Scientist: How does an antibody grip a surface where exposed hydrophobic side chains sit among charges of both signs? That is the problem posed by this site on a NIPSNAP domain-containing protein.

The target sequence is: MSQYQLRVYTLRSPEALVAYENIWSQHIPGMAKHRITTHGVWTVPAAPGSEEPQLYALVSYRDADDVQERLEAYLSSPEFRADMEGFDISQIVGVAESVLTPTADSPLR

The starting antibody Fv is: VH: QVQLQQWGAGLLKPSETLSLTCAVYGGSLSGHAWSWIRQPPGKGLEWIGEIFHTGSTEYNPSLKSRVTMSVDTSKNQFSLKVSSVTAADTAVYFCARISGTFKDGAVWGKGTTVTVSS VL: QSVLTQPPSASGTPGQRVSISCSGSSSNSGRFLVWWYQQLPGTAPKLLIFMNKWRPSGVPDRFSGSKSGTSASLAISGLRSEDEADYYCAAYDLSNGLWVFGTGTKVTVL

Here is the predicted structure of the unmutated complex.
């Protein structure tokens, strides 16, 4: 059994989104060391007339783990800091987190 | 360690153009937005705008009609011009990188006091 | 127009905990990330907190940040006389394309 979390990051610009996408490829193995599994990472394609540069990430935590404790441990880790070393933090302008419970027939449970 | 040094004329008459320059030492302009912020005497901070090493800019909508920023990558410098100044433009002006990275965080210039006389 | 509202002042005695709020008023609908700056008298601002709660290297852990809904908070524990300064929150308003600084809070150490 797993506890799921959808994370939505809003970036200042399409250029910032590309940079953050590359950072997330490095985050995947780092989070795994902290028992956080990544199931998918997506970007929202640019749309004419309305554009919000966003990256979506679906992660999960083991049923026995405390979600906030695991996330705090990872975000304080040397792995996370190293991934972020060359990235100007002001390029992230919003973060939203949603805890998700799988439905009975969900392919991810 | 990144450091900013700023300069420009500090005393102006109404209708003149304010011109300030900021030099970046110990780091590259690329990868960051570089800002100008002002603070009238006894008041809070007001963001004027920002520029990237590409020359791309964003300006505070309330000031946009009078503001021009530029970058000189060969000198590792960026500049601010504010046209048609009035007494309301009297403030301390700072250049800054507002946030930066985990390793090389925010950095601010020491400020330039600009007074618009009557 | 987006506004970040702070109390105009806060005070405490040495060793106490002081908290400063920062509230968004409109288009920043609870998702915004907050930066906090300290400005000692006669100096440029210095970054204390970024992305709601993270401290840059060299900032003491007695400075902490948090956010709940549309409101962010900076807490100063173990208040010291050198903490007497003005404090500003800031956030990027993506809808209008600008950084917005909070109205500012003067912290006095009694």
């Amino acid at each position: 059994m797993s506890q799921y979390q959808l994370r939505v990051y809003t970036l200042r610009s399409p250029e910032a989104l590309v940079a953050y996408e590359n950072i997330w490829s490095q985050h995947i193995p780092g989070m795994a060391k902290h028992r956080i599994t990544t199931h998918g990472v997506w970007t929202v394609p640019a749309a004419p007339g309305s554009e919000e540069p966003q990256l979506y990430a679906l992660v999960s935590y083991r049923d026995a783990d405390d979600v906030q404790e695991r996330l705090e441990a990872y975000l304080s880790s040397p792995e996370f800091r190293a991934d972020m070393e060359g990235f100007d933090i002001s390029q992230i302008v919003g973060v939203a987190e949603s805890v998700l419970t799988p439905t009975a027939d969900s392919p991810l449970r | 360690q990144v450091q900013l040094q700023q300069w420009g004329a500090g005393l102006l008459k109404p209708s003149e153009t304010l011109s300030l320059t900021c030099a970046v030492y110990g780091g590259s302009l690329s990868g960051h937005a570089w800002s100008w912020i002002r603070q009238p005497p006894g008041k809070g901070l007001e963001w004027i705008g920002e520029i990237f090493h590409t020359g791309s800019t964003e300006y505070n909508p309330s000031l946009k009609s009078r503001v021009t920023m530029s970058v000189d990558t060969s000198k590792n410098q960026f500049s601010l011009k504010v046209s048609s100044v009035t007494a309301a433009d009297t403030a301390v002006y700072f250049c800054a990188r507002i946030s930066g990275t985990f390793k090389d965080g925010a950095v601010w210039g020491k400020g330039t006091t600009v007074t618009v006389s009557s | 127009q987006s506004v970040l509202t702070q109390p105009p002042s806060a005070s405490g005695t040495p060793g106490q905990r002081v908290s400063i709020s920062c509230s968004g008023s409109s288009s920043n609908s609870g998702r915004f990330l907050v930066w906090w700056y300290q400005q000692l008298p006669g100096t440029a601002p210095k970054l204390l907190i970024f992305m709601n709660k993270w401290r840059p290297s060299g900032v003491p852990d007695r400075f902490s940040g948090s956010k709940s809904g549309t409101s962010a908070s900076l807490a100063i524990s173990g208040l010291r006389s050198e903490d007497e300064a003005d404090y500003y929150c800031a956030a990027y308003d993506l809808s209008n394309g600008l950084w917005v600084f909070g109205t500012g809070t003067k912290v006095t150490v009694l």

Colleague: It has to bury the nonpolar groups without stranding the polar ones. The complexes here are modelled and the binding outcomes predicted from them, so neither is measured. H: and L: mark the binder's heavy and light chains, each numbered sequentially, and unprefixed residues are the target's. Each round is compared with the reference, the best design so far.

Scientist: What does H:G100I, in CDR-H3, do?

Colleague: It is predicted to boost binding and becomes the reference. The glycine's backbone hydrogen bond to Ile89 goes, and isoleucine only grazes Asp88. However, the pose shifts: H:Phe52 meets Arg12 and Gln91, and H:Ser56 hydrogen-bonds to Arg12, which loses its salt bridge to H:Glu58. The benefit probably comes from this rearrangement.

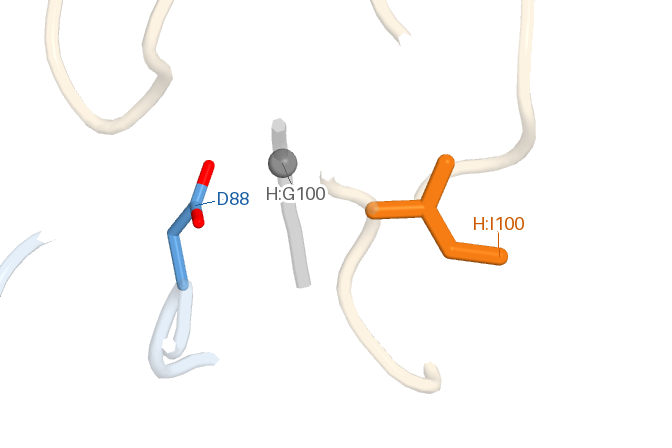
H:G100I beside Asp88, with the old side chain gray, the new one orange and target residues blue. These views use one predicted model apiece and draw its polar contacts as dashes; the text follows the consensus of the predictions, so the two can differ.

Scientist: And next door, H:T101R?

Colleague: That is predicted to diminish binding, so threonine stays. Both residues lie against Gly86, Phe87 and Asp88, but with arginine, H:Lys103 loses its backbone hydrogen bond to Glu85. The longer side chain may disturb the loop's fit.

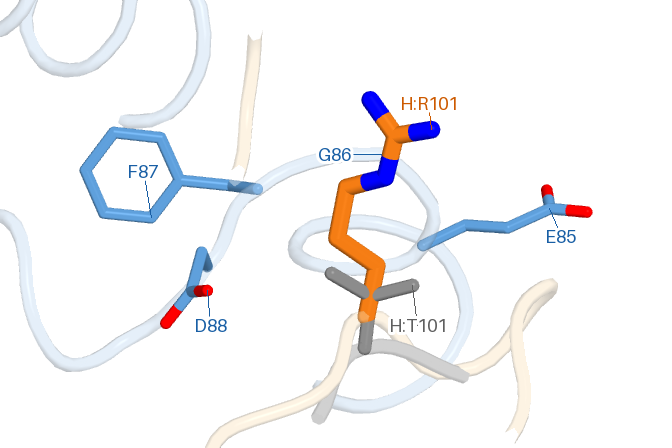
H:T101R with Glu85, Gly86, Phe87 and Asp88.

Scientist: What about L:Y92H with L:L94V, in CDR-L3?

Colleague: Predicted binding diminishes. Histidine keeps tyrosine's packing against Ile89 and Ser90 but lacks its hydrogen bonds to the Ser90 and Ile92 backbone. Valine preserves leucine's backbone pairing with Gly94 and Val95, while trading side-chain contact with Ile92 for Val95. Shorter reach at either position could be responsible.

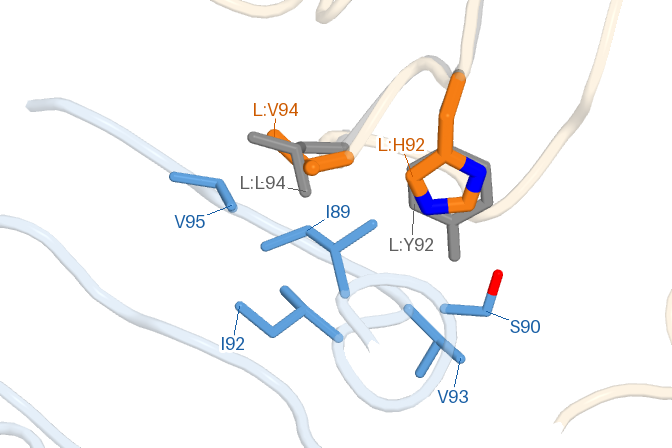
L:Y92H and L:L94V with Ile89, Ser90, Ile92, Val93 and Val95.

Scientist: Suppose H:K103S is paired with L:Y92I.

Colleague: The pair is predicted to diminish binding greatly. Serine loses lysine's backbone bond to Glu85 and only skims that residue. Isoleucine, lacking tyrosine's hydroxyl, ends up against Arg12 and Val93 in a shifted pose that gives up the H:Phe52 contacts. Two polar anchors vanish together, so their effects cannot be separated.

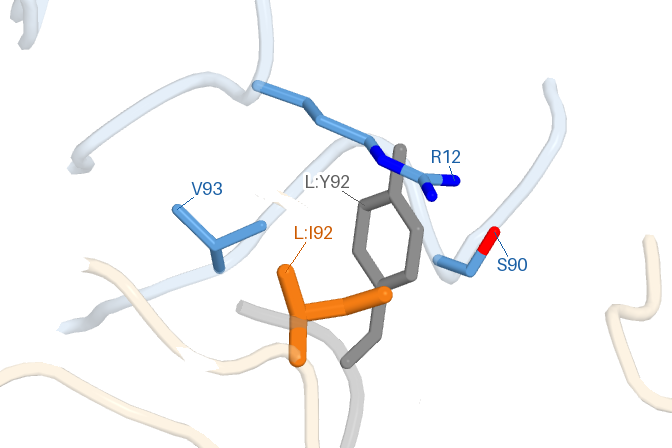
L:Y92I with Arg12, Ser90 and Val93, the old binder overlaid on the new pose.

Scientist: How do L:K53Q and L:W54P fare in CDR-L2?

Colleague: They are predicted to diminish binding. Glutamine scarcely reaches Ser76, where lysine rests. Tryptophan's broad ring spans Ser76, Ser77 and Arg81, whereas proline meets only Arg81. The H:Lys103 backbone bond to Glu85 also goes, and any of these losses may matter.

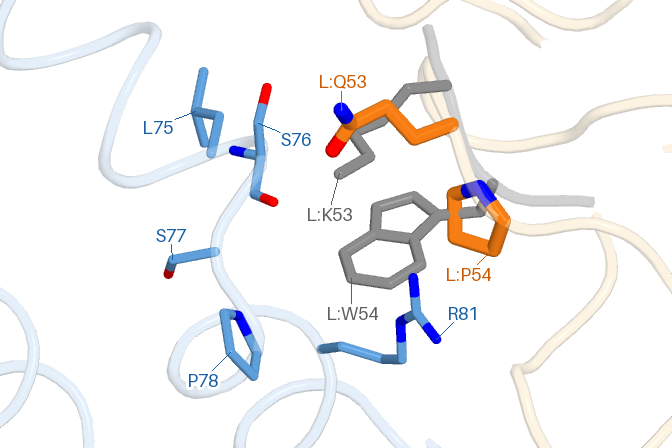
L:K53Q and L:W54P near Ser76, Ser77 and Arg81.

Scientist: What happens with L:L94F?

Colleague: Predicted binding diminishes sharply, and no reliable pose emerges. In the reference, leucine nestles against Ile89 and Ile92 while its backbone pairs with Gly94 and Val95. A rigid aromatic ring may not fit that arrangement.

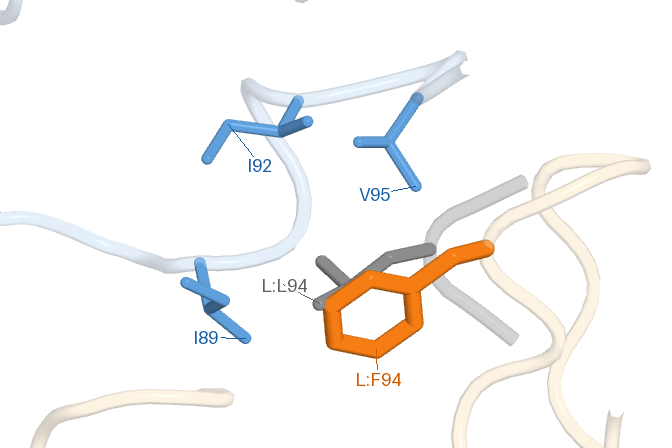
L:L94F overlaid on the reference pose, with Ile89, Ile92 and Val95.

Scientist: And H:T101A together with L:L94T?

Colleague: These are predicted to diminish binding severely, again without a dependable pose. Alanine would offer less surface to Gly86, Phe87 and Asp88, and threonine would put a hydroxyl in leucine's hydrophobic niche. Either explanation is plausible, but neither is isolated.

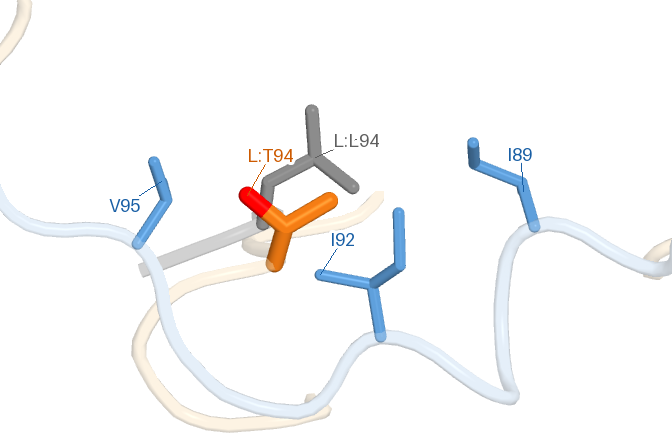
L:L94T placed on the reference pose, beside Ile89, Ile92 and Val95.

Scientist: What does L:L33F do in CDR-L1?

Colleague: It boosts predicted binding and is carried forward. Leucine touches only Ile89, while phenylalanine also reaches Leu75 and Phe80. Covering more of this hydrophobic patch apparently outweighs the lost contact between L:Trp54 and Ser76.

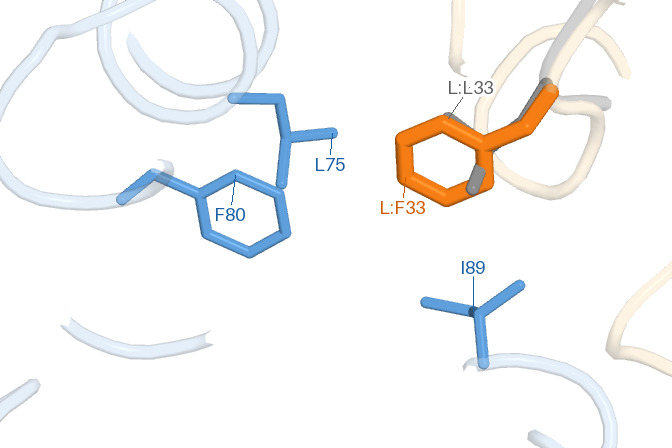
L:L33F with Leu75, Phe80 and Ile89.

Scientist: What about H:I100G, restoring glycine, along with L:N28K?

Colleague: Together they are predicted to boost binding, giving a new reference. Where isoleucine brushes Asp88, glycine hydrogen-bonds to it through the backbone, and the H:Gly31 backbone gains a bond to Gln91. Neither L:Asn28 nor L:Lys28 holds a steady target contact, though an indirect contribution remains possible. Isoleucine is evidently dispensable in this setting, despite its earlier benefit.

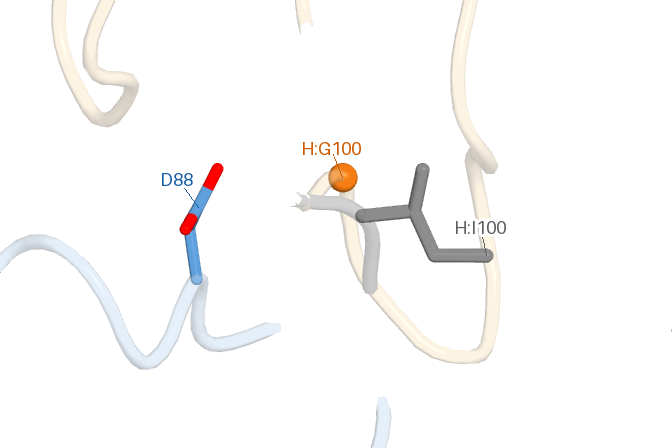
H:I100G beside Asp88.

Scientist: How about H:G105V, further along CDR-H3?

Colleague: It is predicted to diminish binding greatly, leaving no trustworthy pose. This glycine has no stable target contact, so contacts don't explain the result. The loop may need its flexibility or small size.

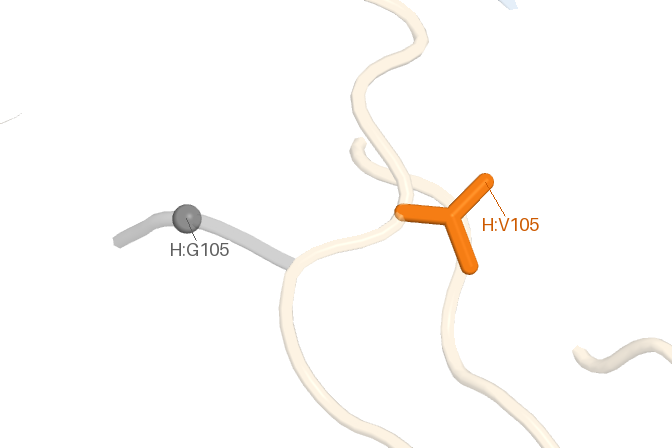
H:G105V overlaid on the reference pose, with no target residue close enough to draw.

Scientist: What does reversing a charge with H:K103D do?

Colleague: Predicted binding diminishes steeply. Lysine lies against Glu85 and shares a backbone hydrogen bond with it, whereas aspartate has no lasting contact. The pose shifts, separating H:Phe52 from Arg12 and Gln91. Repulsion from Glu85 is plausible, as is the loss of lysine's long side chain, which serine also lacks.

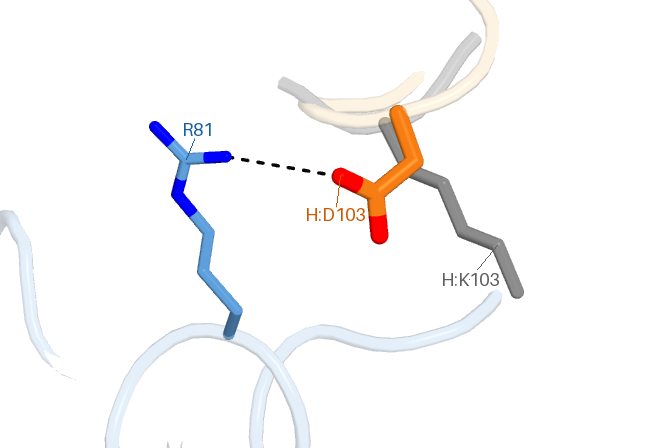
H:K103D with Arg81, the old binder superimposed on the new pose.

Scientist: And H:K103D combined with L:M51L?

Colleague: This too is predicted to diminish binding greatly. In a shifted pose, aspartate forms a salt bridge with Arg81 in place of lysine's Glu85 contacts. Leucine only grazes Ile89, where methionine fits against both Phe80 and Ile89. The new salt bridge apparently cannot compensate.

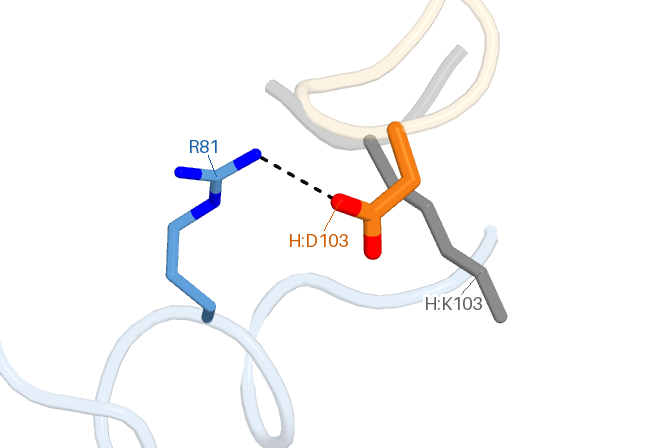
H:K103D in the paired variant, with Arg81 and the old binder laid over the new pose.

Scientist: What about L:M51L alone?

Colleague: By itself it sharply diminishes predicted binding, and no convincing pose is found. Both residues are hydrophobic, so shape is the likely issue: flexible, unbranched methionine may settle against Phe80 and Ile89 in a way branched leucine cannot.

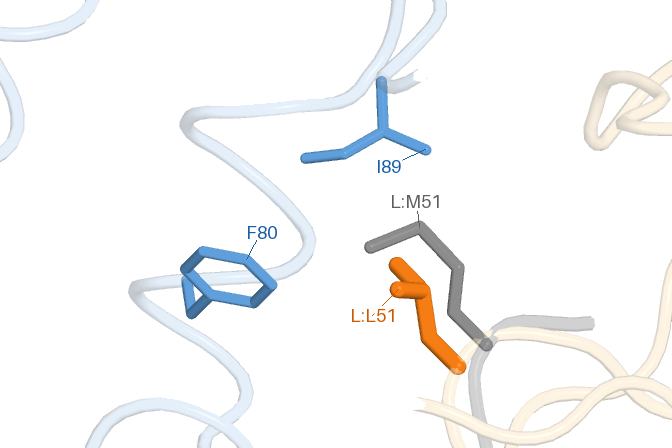
L:M51L set onto the reference pose, with Phe80 and Ile89.

Scientist: Back in CDR-H3, how does H:S99L fare?

Colleague: It is predicted to diminish binding severely, with the pose left uncertain. Serine's hydroxyl hydrogen-bonds to Asp88. Leucine's side chain cannot, and it would probably put nonpolar bulk beside that carboxylate.

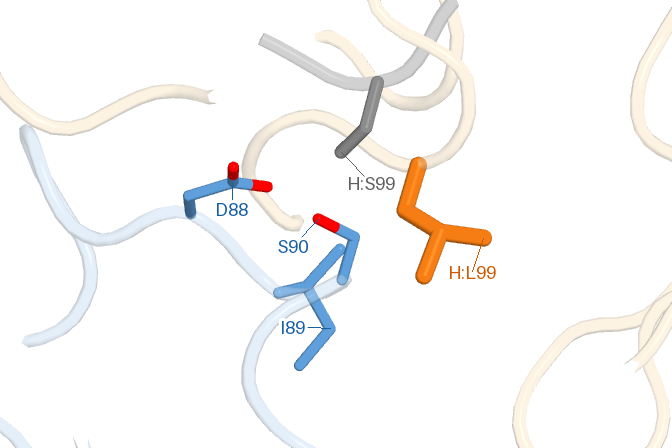
H:S99L with Asp88, Ile89 and Ser90.

Scientist: What comes of H:E58N with L:F32M?

Colleague: The pair is predicted to boost binding, and both mutations enter the reference. H:Glu58, in CDR-H2, sits near the like-charged Glu52, while neutral asparagine lightly touches Arg12 and Val93. Relief of repulsion is a reasonable inference, but L:F32M may contribute, although neither residue there steadily contacts the target. Elsewhere, the L:Ser29 backbone gains a hydrogen bond to Gln68, and the L:Gly69 backbone loses one to Glu72.

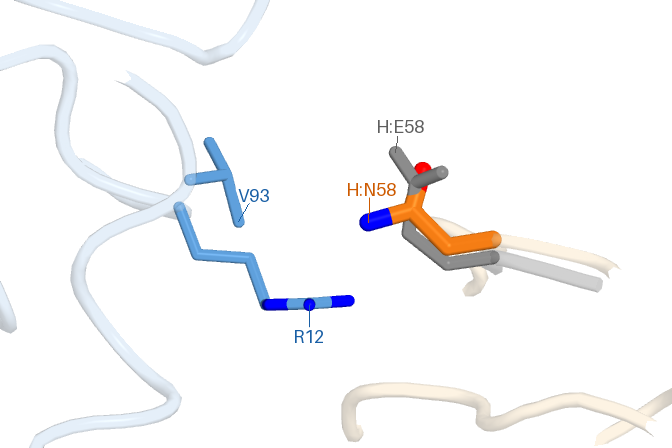
H:E58N with Arg12 and Val93.

Scientist: And H:H53Q, also in CDR-H2?

Colleague: Predicted binding is essentially unchanged, so histidine stays. Neither residue consistently engages the target. H:Phe52 gains contact with Ser90 and H:Ser56 with Arg12, without evident benefit.

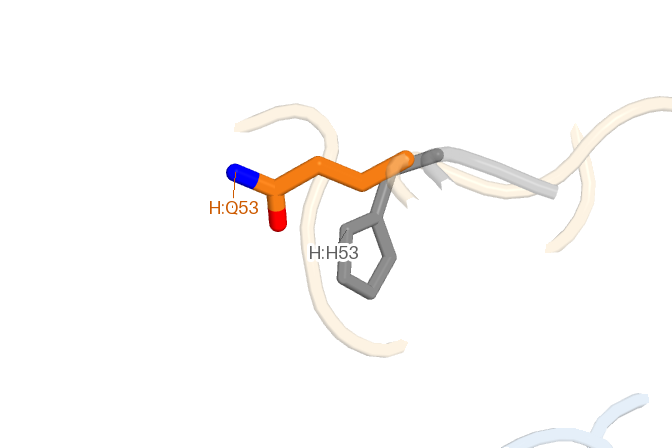
H:H53Q, with no target residue near enough to show.

Scientist: What does L:S29R do in CDR-L1?

Colleague: It leaves predicted binding about level and is not kept. Serine hydrogen-bonds to Glu72, lies against Leu71 and Glu72, and bonds through its backbone to Gln68. Arginine merely brushes Gln68 and Glu72. The contacts don't explain why this costs so little.

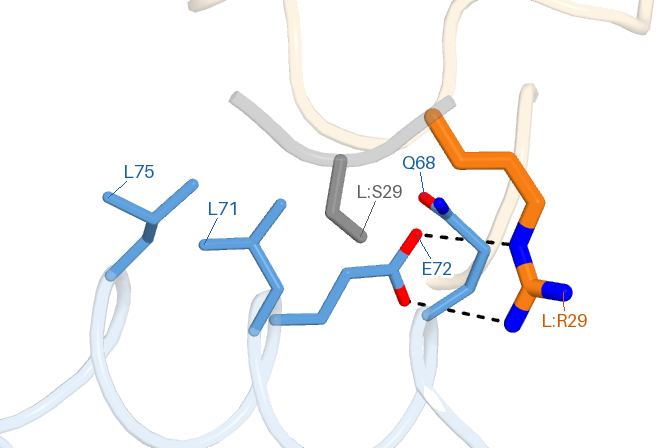
L:S29R with Gln68, Leu71, Glu72 and Leu75.

Scientist: How about H:S99R?

Colleague: That is predicted to diminish binding. Arginine replaces serine's hydrogen bond to Asp88 with a salt bridge and also bonds to Ser90. But despite some further new contacts, H:His32 loses its hold on Asp88, and H:Gly31 its bond to Gln91. Taken with leucine, this suggests the position suits a small polar residue.

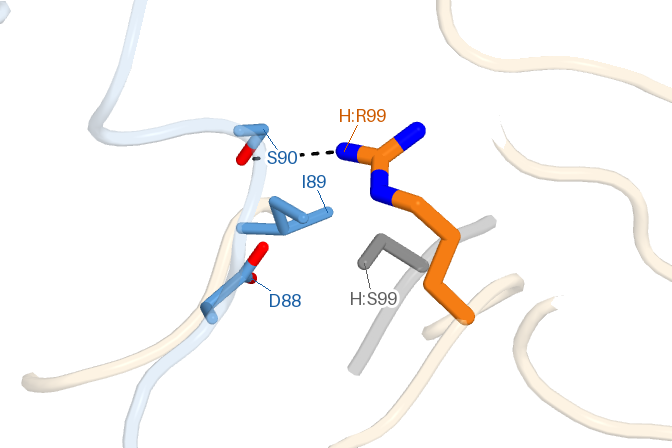
H:S99R with Asp88, Ile89 and Ser90.

Scientist: Which design comes out best overall?

Colleague: The one carrying H:E58N, L:N28K, L:F32M and L:L33F, with H:Gly100 restored. It is predicted to bind far better than the starting design, and its interface is modelled with confidence.

Its sequence is: VH: QVQLQQWGAGLLKPSETLSLTCAVYGGSLSGHAWSWIRQPPGKGLEWIGEIFHTGSTNYNPSLKSRVTMSVDTSKNQFSLKVSSVTAADTAVYFCARISGTFKDGAVWGKGTTVTVSS VL: QSVLTQPPSASGTPGQRVSISCSGSSSKSGRMFVWWYQQLPGTAPKLLIFMNKWRPSGVPDRFSGSKSGTSASLAISGLRSEDEADYYCAAYDLSNGLWVFGTGTKVTVL

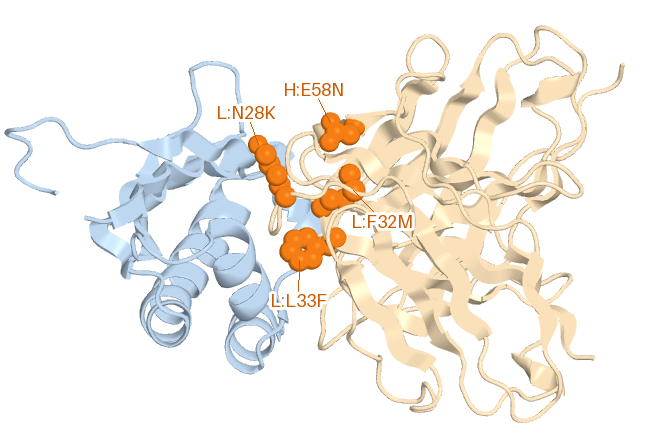
The whole final complex, with the target pale blue, the binder pale orange and side chains that differ from the start as orange spheres.

Scientist: So what does this target want from a binder?

Colleague: The predictions favor closely fitted hydrophobic side chains around Ile89: aromatic L:Phe33 reaching Leu75, flexible L:Met51 against Phe80, and aliphatic L:Leu94, whose backbone pairs with Gly94 and Val95. They also favor keeping L:Tyr92 for its hydrogen bonds and L:Trp54 for its broad ring, though both are changed only in paired mutations.

On the polar side, they favor small H:Ser99 and H:Gly100 joining H:His32 around Asp88, with H:Thr101, H:Phe102 and H:Lys103 holding Glu85. Arg12 is met by acidic H:Glu50 and aromatic H:Phe52, and neutral H:Asn58 appears to suit the neighborhood of Glu52.

They disfavor an acid in place of H:Lys103, extra bulk at H:Ser99, H:Thr101 or H:Gly105, and even conservative-looking hydrophobic swaps at L:Met51 or L:Leu94. A new salt bridge does not boost predicted binding here when it comes at the cost of the surrounding hydrogen bonds and packing.